Reading a Designed Binder on an Oligohymenophorean Glutathione Peroxidase

How does a small protein hold on to an enzyme, and which of its side chains matter? The target is a glutathione peroxidase from Oligohymenophorea, a member of a family of enzymes that break down peroxides. The binder is a 67-residue minibinder built from helices. We judge every effect on binding from modelled structures of the complex and the scores of their interfaces; nothing here is measured.

Target sequence: MGCLFFKSAVDNLQPPKKSFFEFQLKDIDGVDTSLSKFKGKKVIICVNVACSCGLTSGNYSELVALYKKYSAQGLEILGFPCNQFMNQESKPEPEIKEFVIQKYGVSFPLFQKIEVNGPNTHELYQFLRLNSNNLRVSETSARQVPWNFGKFLLDSQGNVVAFFQPTQKPNEMIAQIEKLLSQ

Starting design: SVEEEIERLLAIVAAESPAGAEQFRAFIAQYRRQRPDMSDEDVVEYAAMSTAYWLIGQRELRREARQ

Predicted complex (target, then binder):
């Protein structure tokens, strides 16, 4: 089993000249959204998501429970639909939104579908990957997000402090979430 | 070589899952065709990683179906 765990491919990236809170993109309803609206949160999770993955049920269920438990204390979760992993997020955004709300009770923000890997990587994910110690290779290169449900953990200043693999369940983030909430 | 690495990984995957070996071949073919921006070495690593996550997801779907 150990020989099935490989490092992801390396992309050459353009490092954005922005802090985390300066990025803008459309939310899942198509509304232009500045990430500055999340200033004041003590910990932020950025997670690329998909509806048709074998990991979907376990990840969404635990993310929803974490949000319910910690959102009033300063946890934010930002979900980014991404179709790059076996086309497991192929539906249009309104259908994605309806499905995850109805099936899992998602109440944290969801965004437009974006690319997280390759030559068309969204600038937010260039930032996240280049600023993750686990993924950064150089100032202009980083390893790809390996699959659906890669999780970036950010502090209140928008610094990336950890990356959790797709197979690491959201509850594995609790110790670091609580540490950041107590700051 | 890339071909030697493919054969090594296929043998490992096939020992765990014949369906996984088929999927690994499929990912390699797909990524070679669809991702000309990737080197062959990157294609093989990405396909292996994709296969590993696919197999884990299939296991979770089978577990959920038994509930």
């Amino acid at each position: 089993m150990g020989c099935l765990f490989f490092k992801s491919a390396v992309d050459n990236l353009q490092p954005p000249k922005k802090s985390f809170f300066e990025f803008q993109l459309k939310d899942i309803d198509g509304v232009d959204t500045s990430l500055s609206k999340f200033k004041g949160k003590k910990v932020i999770i950025c997670v690329n998501v998909a509806c048709s993955c074998g990991l979907t049920s376990g990840n969404y269920s635990e993310l929803v429970a974490l949000y319910k438990k910690y959102s009033a204390q300063g946890l934010e979760i930002l979900g980014f639909p991404c179709n790059q992993f076996m086309n497991q997020e192929s539906k249009p955004e309104p259908e994605i939104k309806e499905f995850v709300i109805q099936k899992y009770g998602v109440s944290f923000p969801l965004f437009q579908k974006i690319e997280v890997n390759g030559p068309n990587t969204h600038e937010l994910y260039q930032f996240l990957r280049l600023n993750s110690n686990n993924l950064r290779v150089s100032e202009t290169s980083a390893r790809q997000v390996p699959w659906n449900f890669g999780k970036f953990l950010l502090d209140s200043q928008g610094n990336v402090v950890a990356f959790f693999q797709p197979t690491q369940k959201p509850n594995e983030m609790i110790a670091q979430i609580e540490k950041l909430l107590s700051q | 070589s890339v071909e030697e690495e493919i054969e090594r990984l296929l043998a490992i995957v096939a020992a765990e899952s014949p369906a996984g070996a088929e999927q690994f071949r499929a990912f390699i073919a797909q990524y070679r065709r669809q991702r000309p921006d990737m080197s062959d070495e990157d294609v093989v690593e990405y396909a292996a990683m994709s296969t590993a996550y696919w197999l884990i997801g299939q296991r979770e779907l089978r577990r959920e179906a038994r509930q």

How does the starting design sit? Helices 2 and 3 do most of the work in the model. On helix 2, Phe27 rests against the target's Met86 and Trp147. On helix 3, Asp42 lies against the target's Ala9, Ala48 against Phe6, and Met49 against Ser8 and Pro146. Ser50 meets Trp147, and Trp54 meets Met86. Tyr53 is the busiest residue: it lies among the target's Pro146, Trp147, Pro166 and Thr167, and hydrogen-bonds to Gln165. Ile56 contacts Thr167, and Leu61 contacts Gly54. Helix 1 adds only Glu16, against Met1. This design is our first template, and each step is compared with the template of the moment.

Step 1. What happens if a negative charge on helix 2 becomes a positive one, through the swap E22R? Prediction: the modelled interface improves, and E22R joins the template. Yet neither Glu22 nor Arg22 has a steady contact with the target. The changes appear elsewhere: the binder's Arg35 hydrogen-bonds to the backbone of the target's Val10, Tyr46 reaches Ala9, and Trp54 adds Trp147. How a swap at position 22 would bring these about, the contacts do not say.

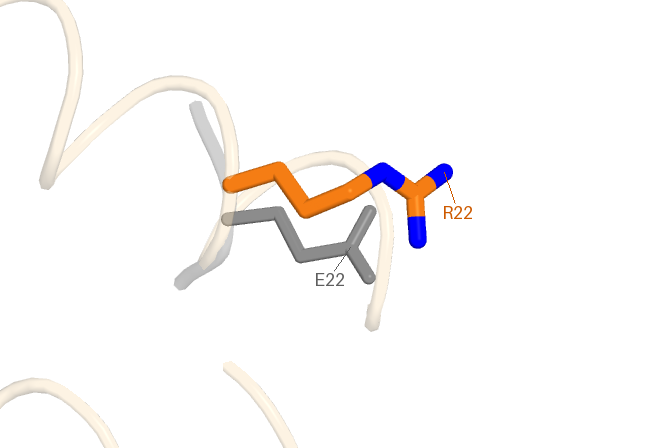
Close-up of the swap E22R, old side chain in gray and new one in orange; no target residue is close enough to be drawn. Here and below, any dashes link polar atoms that lie close in one sampled model; only those that persist from model to model count as bonds in the text.

Step 2. Near the end of helix 3, can a large aromatic ring replace a charged side chain, in the swap E64Y? Prediction: the swap underperforms in silico, and the template stays as it was. Glu64 has only a light contact with the target's Ser57 and Gly58. With Tyr64, the model finds no placement it can trust, so there are no new contacts to read. Perhaps the bulkier ring fits poorly beside these two small residues.

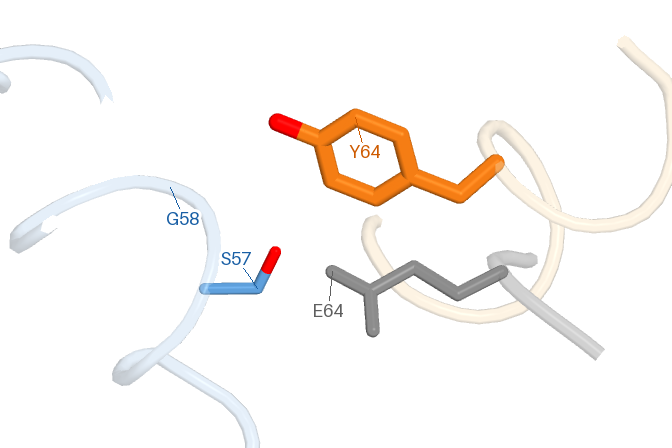
Close-up of the swap E64Y beside the target's Ser57 and Gly58.

Step 3. What if three swaps arrive together, A26E and F27Y on helix 2 and G57Y on helix 3? Prediction: the effect is strongly negative, and none of the three is kept. In the template, Ala26 has no steady contact, Phe27 lies against the target's Met86 and Trp147, and Gly57 lightly meets Gly54 and Leu55. The variant has no dependable placement. One possible factor is the polar hydroxyl that Tyr27 would bring to a greasy contact, but the swaps came as a set and the blame cannot be divided.

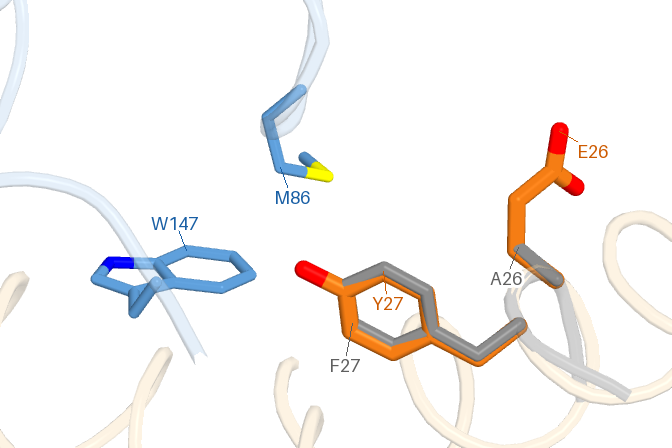
Close-up of the swaps F27Y and A26E, the variant laid onto the earlier design's pose, with the target's Met86 and Trp147.

Step 4. Near the start of helix 2 sits a glycine, which has no side chain to offer. What does the swap G20Q do? Prediction: the modelled interface improves greatly, and G20Q enters the template. Gly20 has no steady contact, whereas Gln20 lightly touches the target's Met86, plausibly because it is long enough to reach. Around it, Phe24 now lies against Met86, and Phe27 trades Trp147 for Phe85. There are losses too: Gln23 loosens its hold on Met86, and Arg35 gives up its hydrogen bond to the backbone of Val10. So light a new contact does not by itself account for so large a gain.

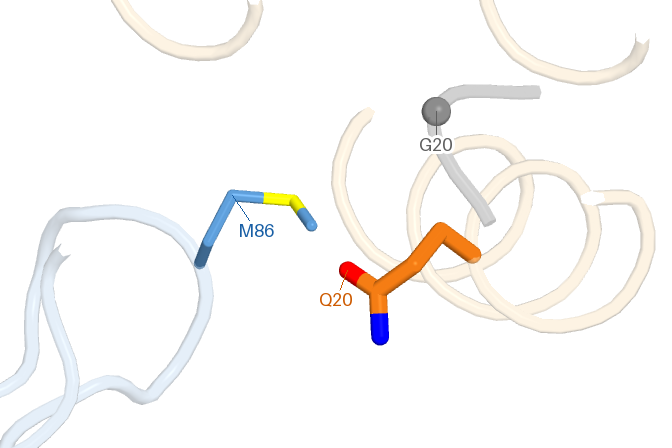
Close-up of the swap G20Q, the old binder laid onto the new pose, with the target's Met86.

Step 5. Can a flexible, greasy side chain stand in for an aromatic one on helix 2, if F27M comes with Q23R and Q34E? Prediction: the trio underperforms badly in silico, and the template is unchanged. Before the swaps, Phe27 lies against the target's Phe85 and Met86, Gln23 grazes Met86, and Gln34 has no steady contact. Afterwards the model offers no reliable placement. Losing the aromatic ring beside Phe85 may hurt, but this step alone cannot separate F27M from its companions.

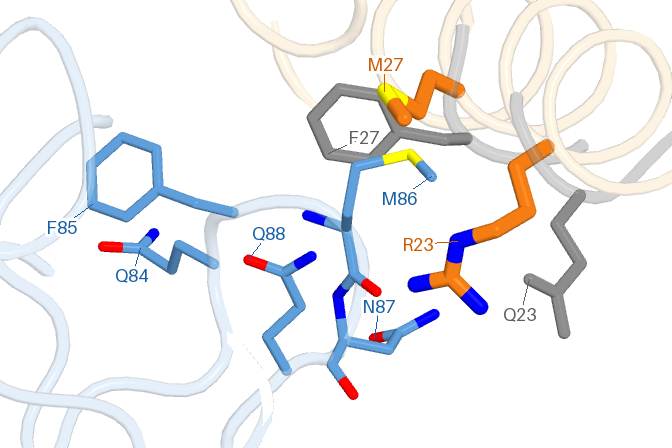
Close-up of the swaps F27M and Q23R, the variant laid onto the earlier design's pose, with the target's Gln84, Phe85, Met86, Asn87 and Gln88.

Step 6. On helix 3, does one aromatic ring serve as well as another, in the swap W54F? Prediction: the effect is negative, and Trp54 stays. Trp54 lightly touches the target's Met86, Gln88 and Trp147. Phe54 sits more firmly against Met86 but no longer reaches the other two. The likely reason is size: the smaller ring covers less of the target.

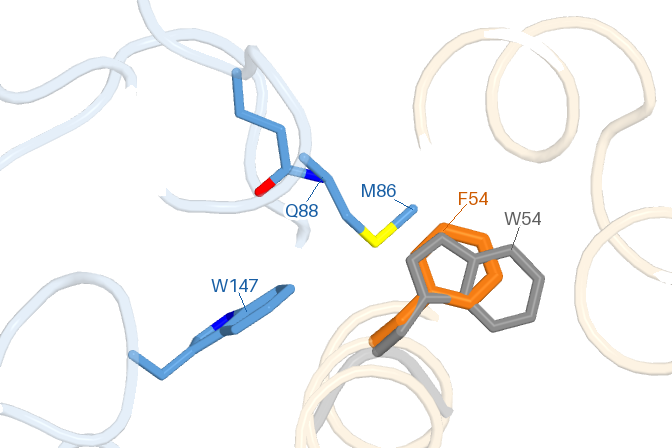
Close-up of the swap W54F with the target's Met86, Gln88 and Trp147.

Step 7. In the loop after helix 2, how much rests on one arginine? The swap is R35G. Prediction: the modelled interface deteriorates sharply, and Arg35 is retained. In the template, Arg35 forms a salt bridge with the target's Asp11 and lies against Gly118 and Pro119. Gly35 has no steady contact. Some contacts appear elsewhere, including a hydrogen bond from Glu45 to the backbone of Lys7, while Phe24 loses Met86 and Ser50 loses Trp147. The simplest inference is that glycine cannot replace the positive charge facing Asp11.

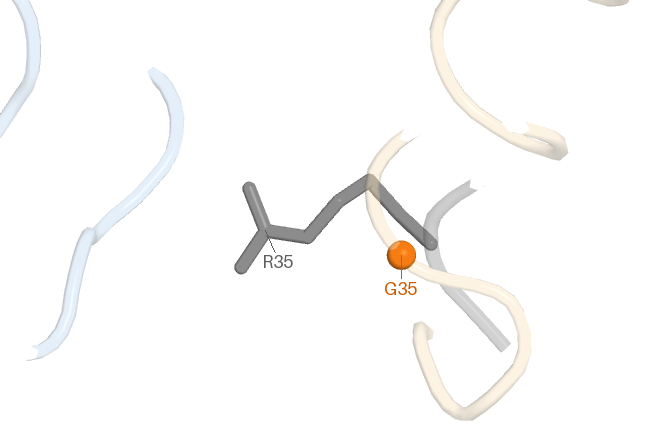
Close-up of the swap R35G, the old binder laid onto the new pose; no target residue is close enough to be drawn.

Step 8. Early in helix 3, would a greasy side chain do better than a charged one, in the swap E45M? Prediction: the variant falls far behind in silico, and the template keeps Glu45. Glu45 lies against the target's Phe6, but Met45 has no steady contact. Ala48 loses Phe6 as well, and Phe24 lets go of Met86. Arg35 regains its hydrogen bond to the backbone of Val10, though evidently without rescuing the result. The swap also removes a negative charge near the target's Lys7, which may count against it.

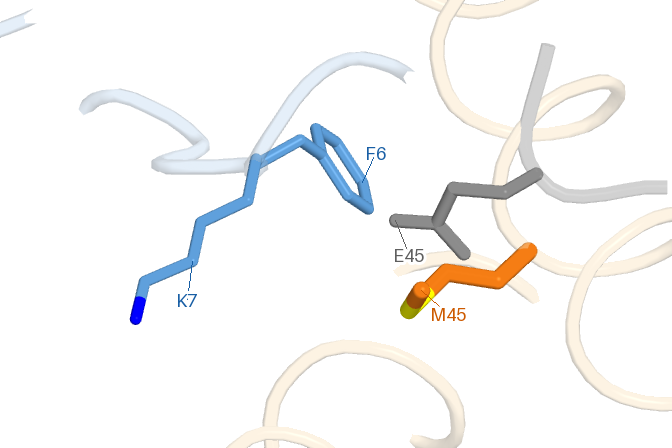
Close-up of the swap E45M with the target's Phe6 and Lys7.

Step 9. What if the glycine at position 57 of helix 3 gains a long side chain, in the swap G57M? Prediction: the effect is strongly negative, and Gly57 remains. Gly57 lightly meets the target's Gly54 and Leu55. With Met57, the model no longer settles on a trustworthy placement. A reasonable inference is crowding: there may be little room here for a larger side chain.

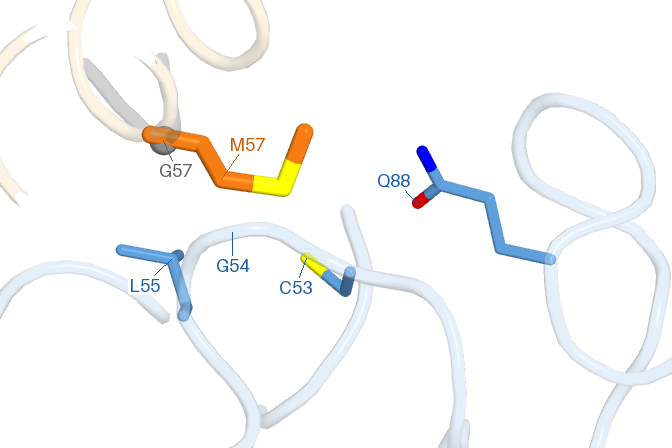
Close-up of the swap G57M, the variant laid onto the earlier design's pose, with the target's Cys53, Gly54, Leu55 and Gln88.

Step 10. Next door, can a greasy residue become a charged one, in the swap I56E? Prediction: the modelled interface holds about level, so the swap is not carried forward. Both Ile56 and Glu56 lie against the target's Thr167. Elsewhere, Phe27 reaches Trp147 and the binder's Glu60 forms a salt bridge with Lys169. Thr167 is itself partly polar, which may be why it accepts either side chain.

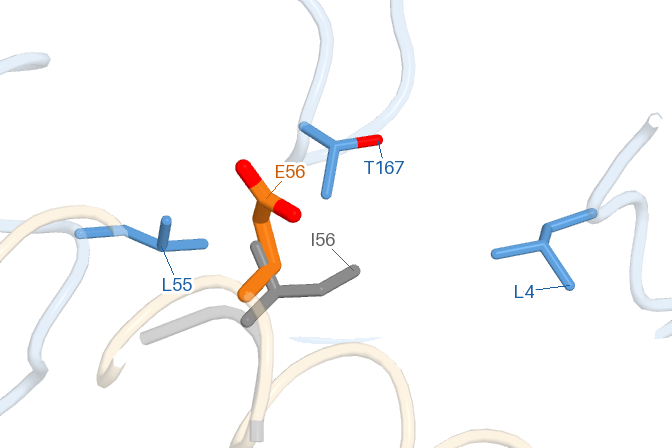
Close-up of the swap I56E with the target's Leu4, Leu55 and Thr167.

Step 11. What if position 56 becomes small instead, with I56A joined by Q23R and Q34E on helix 2? Prediction: the trio outperforms the template in silico, and all three swaps are carried forward. Arg23 now hydrogen-bonds to the backbone of the target's Met86, which Gln23 only grazed. Residue 34 has no steady contact before or after. Ala56 touches Leu55 and Thr167 lightly, where Ile56 lay against Thr167, and Phe27 adds Trp147. The new hydrogen bond may help, but credit belongs to the set. Q23R and Q34E also came with F27M in step 5, so their success here shifts suspicion for that failure towards F27M, without proving it.

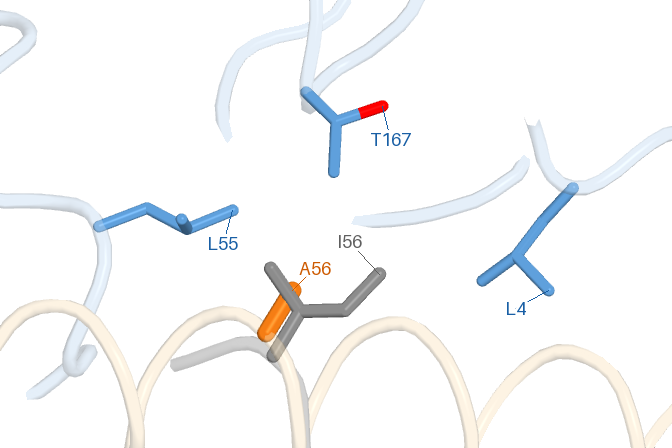
Close-up of the swap I56A with the target's Leu4, Leu55 and Thr167.

Step 12. How does the template take three swaps spread along its contact face: F24L, R35F and M49T? Prediction: the combined effect is negative, and none is kept. The binder shifts on the target. Leu24 loses the contact Phe24 made with Met86, and Phe35 lies against Ala9 instead of pairing with Asp11. Thr49 keeps Phe6, gains Lys7, including a hydrogen bond to its backbone, and loses Ser8 and Pro146. Arg23 and Tyr31 also lose their hydrogen bonds, to the backbone of Met86 and to Gln144. An uncharged ring cannot replace the salt bridge to Asp11, one likely cost among several.

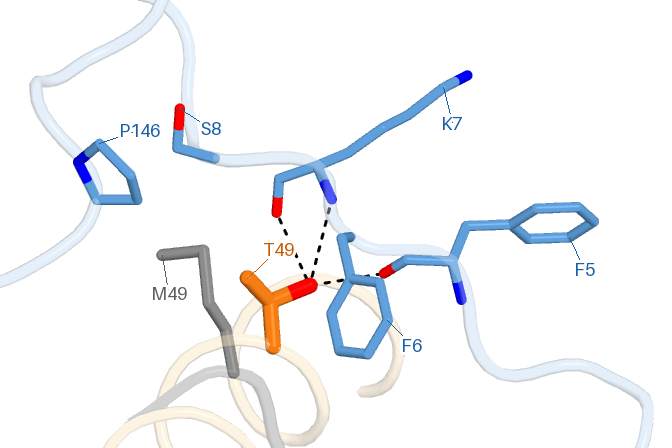
Close-up of the swap M49T with the target's Phe5, Phe6, Lys7, Ser8 and Pro146.

Step 13. What if position 24 alone changes, from an aromatic ring to a positive charge, in the swap F24R? Prediction: the modelled interface deteriorates severely, and Phe24 stays. Phe24 lies against the target's Met86; Arg24 has no steady contact. The binder shifts again, losing Arg23's hydrogen bond to the backbone of Met86, Tyr31's to Gln144, and Phe27's contact with Phe85. Tyr46 picks up Ala9 and Gln144, which does not make up the difference. A charged side chain is probably a poor match for greasy Met86.

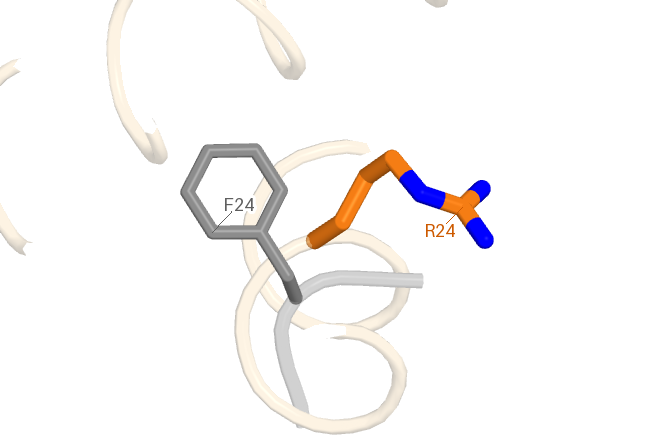
Close-up of the swap F24R, the old binder laid onto the new pose; no target residue is close enough to be drawn.

Step 14. Then is being greasy enough at position 24, in the swap F24L on its own? Prediction: the swap underperforms in silico, and the template holds. Leu24 still lies against the target's Met86, and Arg35 and Glu45 gain hydrogen bonds to the backbones of Val10 and Lys7. Against that, Asp42 loses Ala9, and Trp54 exchanges Trp147 for Met86. Leucine is smaller and lacks an aromatic ring, which may be why keeping the contact is not enough.

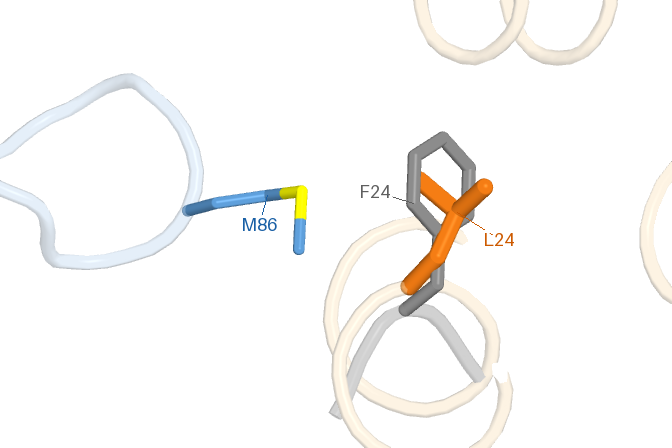
Close-up of the swap F24L with the target's Met86.

Step 15. Finally, what does a longer, polar side chain do at position 26 of helix 2, in the swap A26Q? Prediction: there is essentially no change, and Ala26 remains. Neither residue has a steady contact with the target, which fits the flat result.

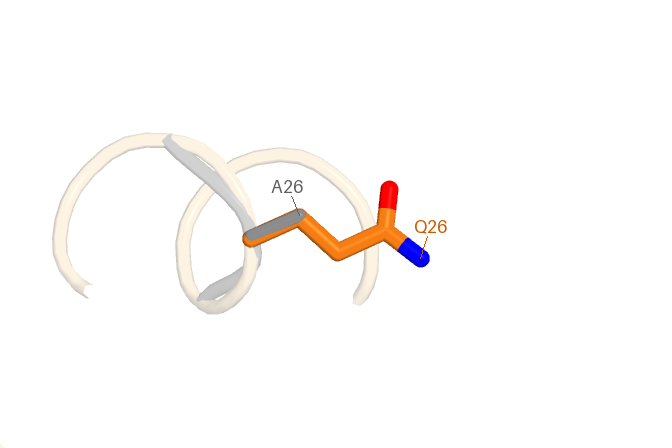
Close-up of the swap A26Q; no target residue is close enough to be drawn.

Which design leads in the end? It is the template from step 11, carrying E22R, G20Q, Q23R, Q34E and I56A, and it is predicted to be far better than the starting design.

Final design: SVEEEIERLLAIVAAESPAQARRFRAFIAQYRRERPDMSDEDVVEYAAMSTAYWLAGQRELRREARQ

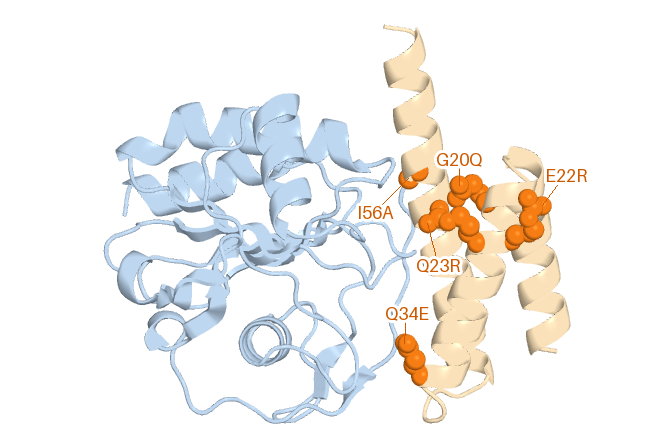
The whole final complex, target in pale blue and binder in pale orange, with the side chains that differ from the start as orange spheres.

What, then, does this target want from a binder? The predictions favor aromatic side chains on helix 2 facing the target's Phe85, Met86 and Trp147. Phe24 is the better tested: leucine is worse there and arginine far worse. Phe27 probably matters too, but its swaps were only tried in company. Trp54 is favored over the smaller phenylalanine.

Charge matters at the other end of the interface. The predictions favor a positive residue at 35, facing Asp11, and glutamate at 45, near Phe6 and Lys7. Arg23, bonded to the backbone of Met86, looks useful, though it arrived in a set. In the final model, Glu60 pairs with Lys169, while Arg63 sits close to that same lysine with a like charge, a possible weak point that no step tests.

Tyr53 makes the most contacts, with Pro146, Trp147, Gln165, Pro166 and Thr167, but it was never swapped, so its importance is inferred from contacts alone. The same caution covers Tyr31, which bonds to Gln144, and Ala48 and Ser50, which meet Phe6 and Trp147. Met49 was changed only within a set.

What is best avoided? The predictions disfavor methionine at 57, where glycine sits close to Gly54 and Leu55, and tyrosine at 64. Position 56 is more forgiving: glutamate is neutral, and alanine belongs to a successful set. Positions outside the main contacts can differ too: glutamine at 26 changes nothing, yet G20Q and E22R each help in the model for reasons the contacts only partly show, or do not show at all.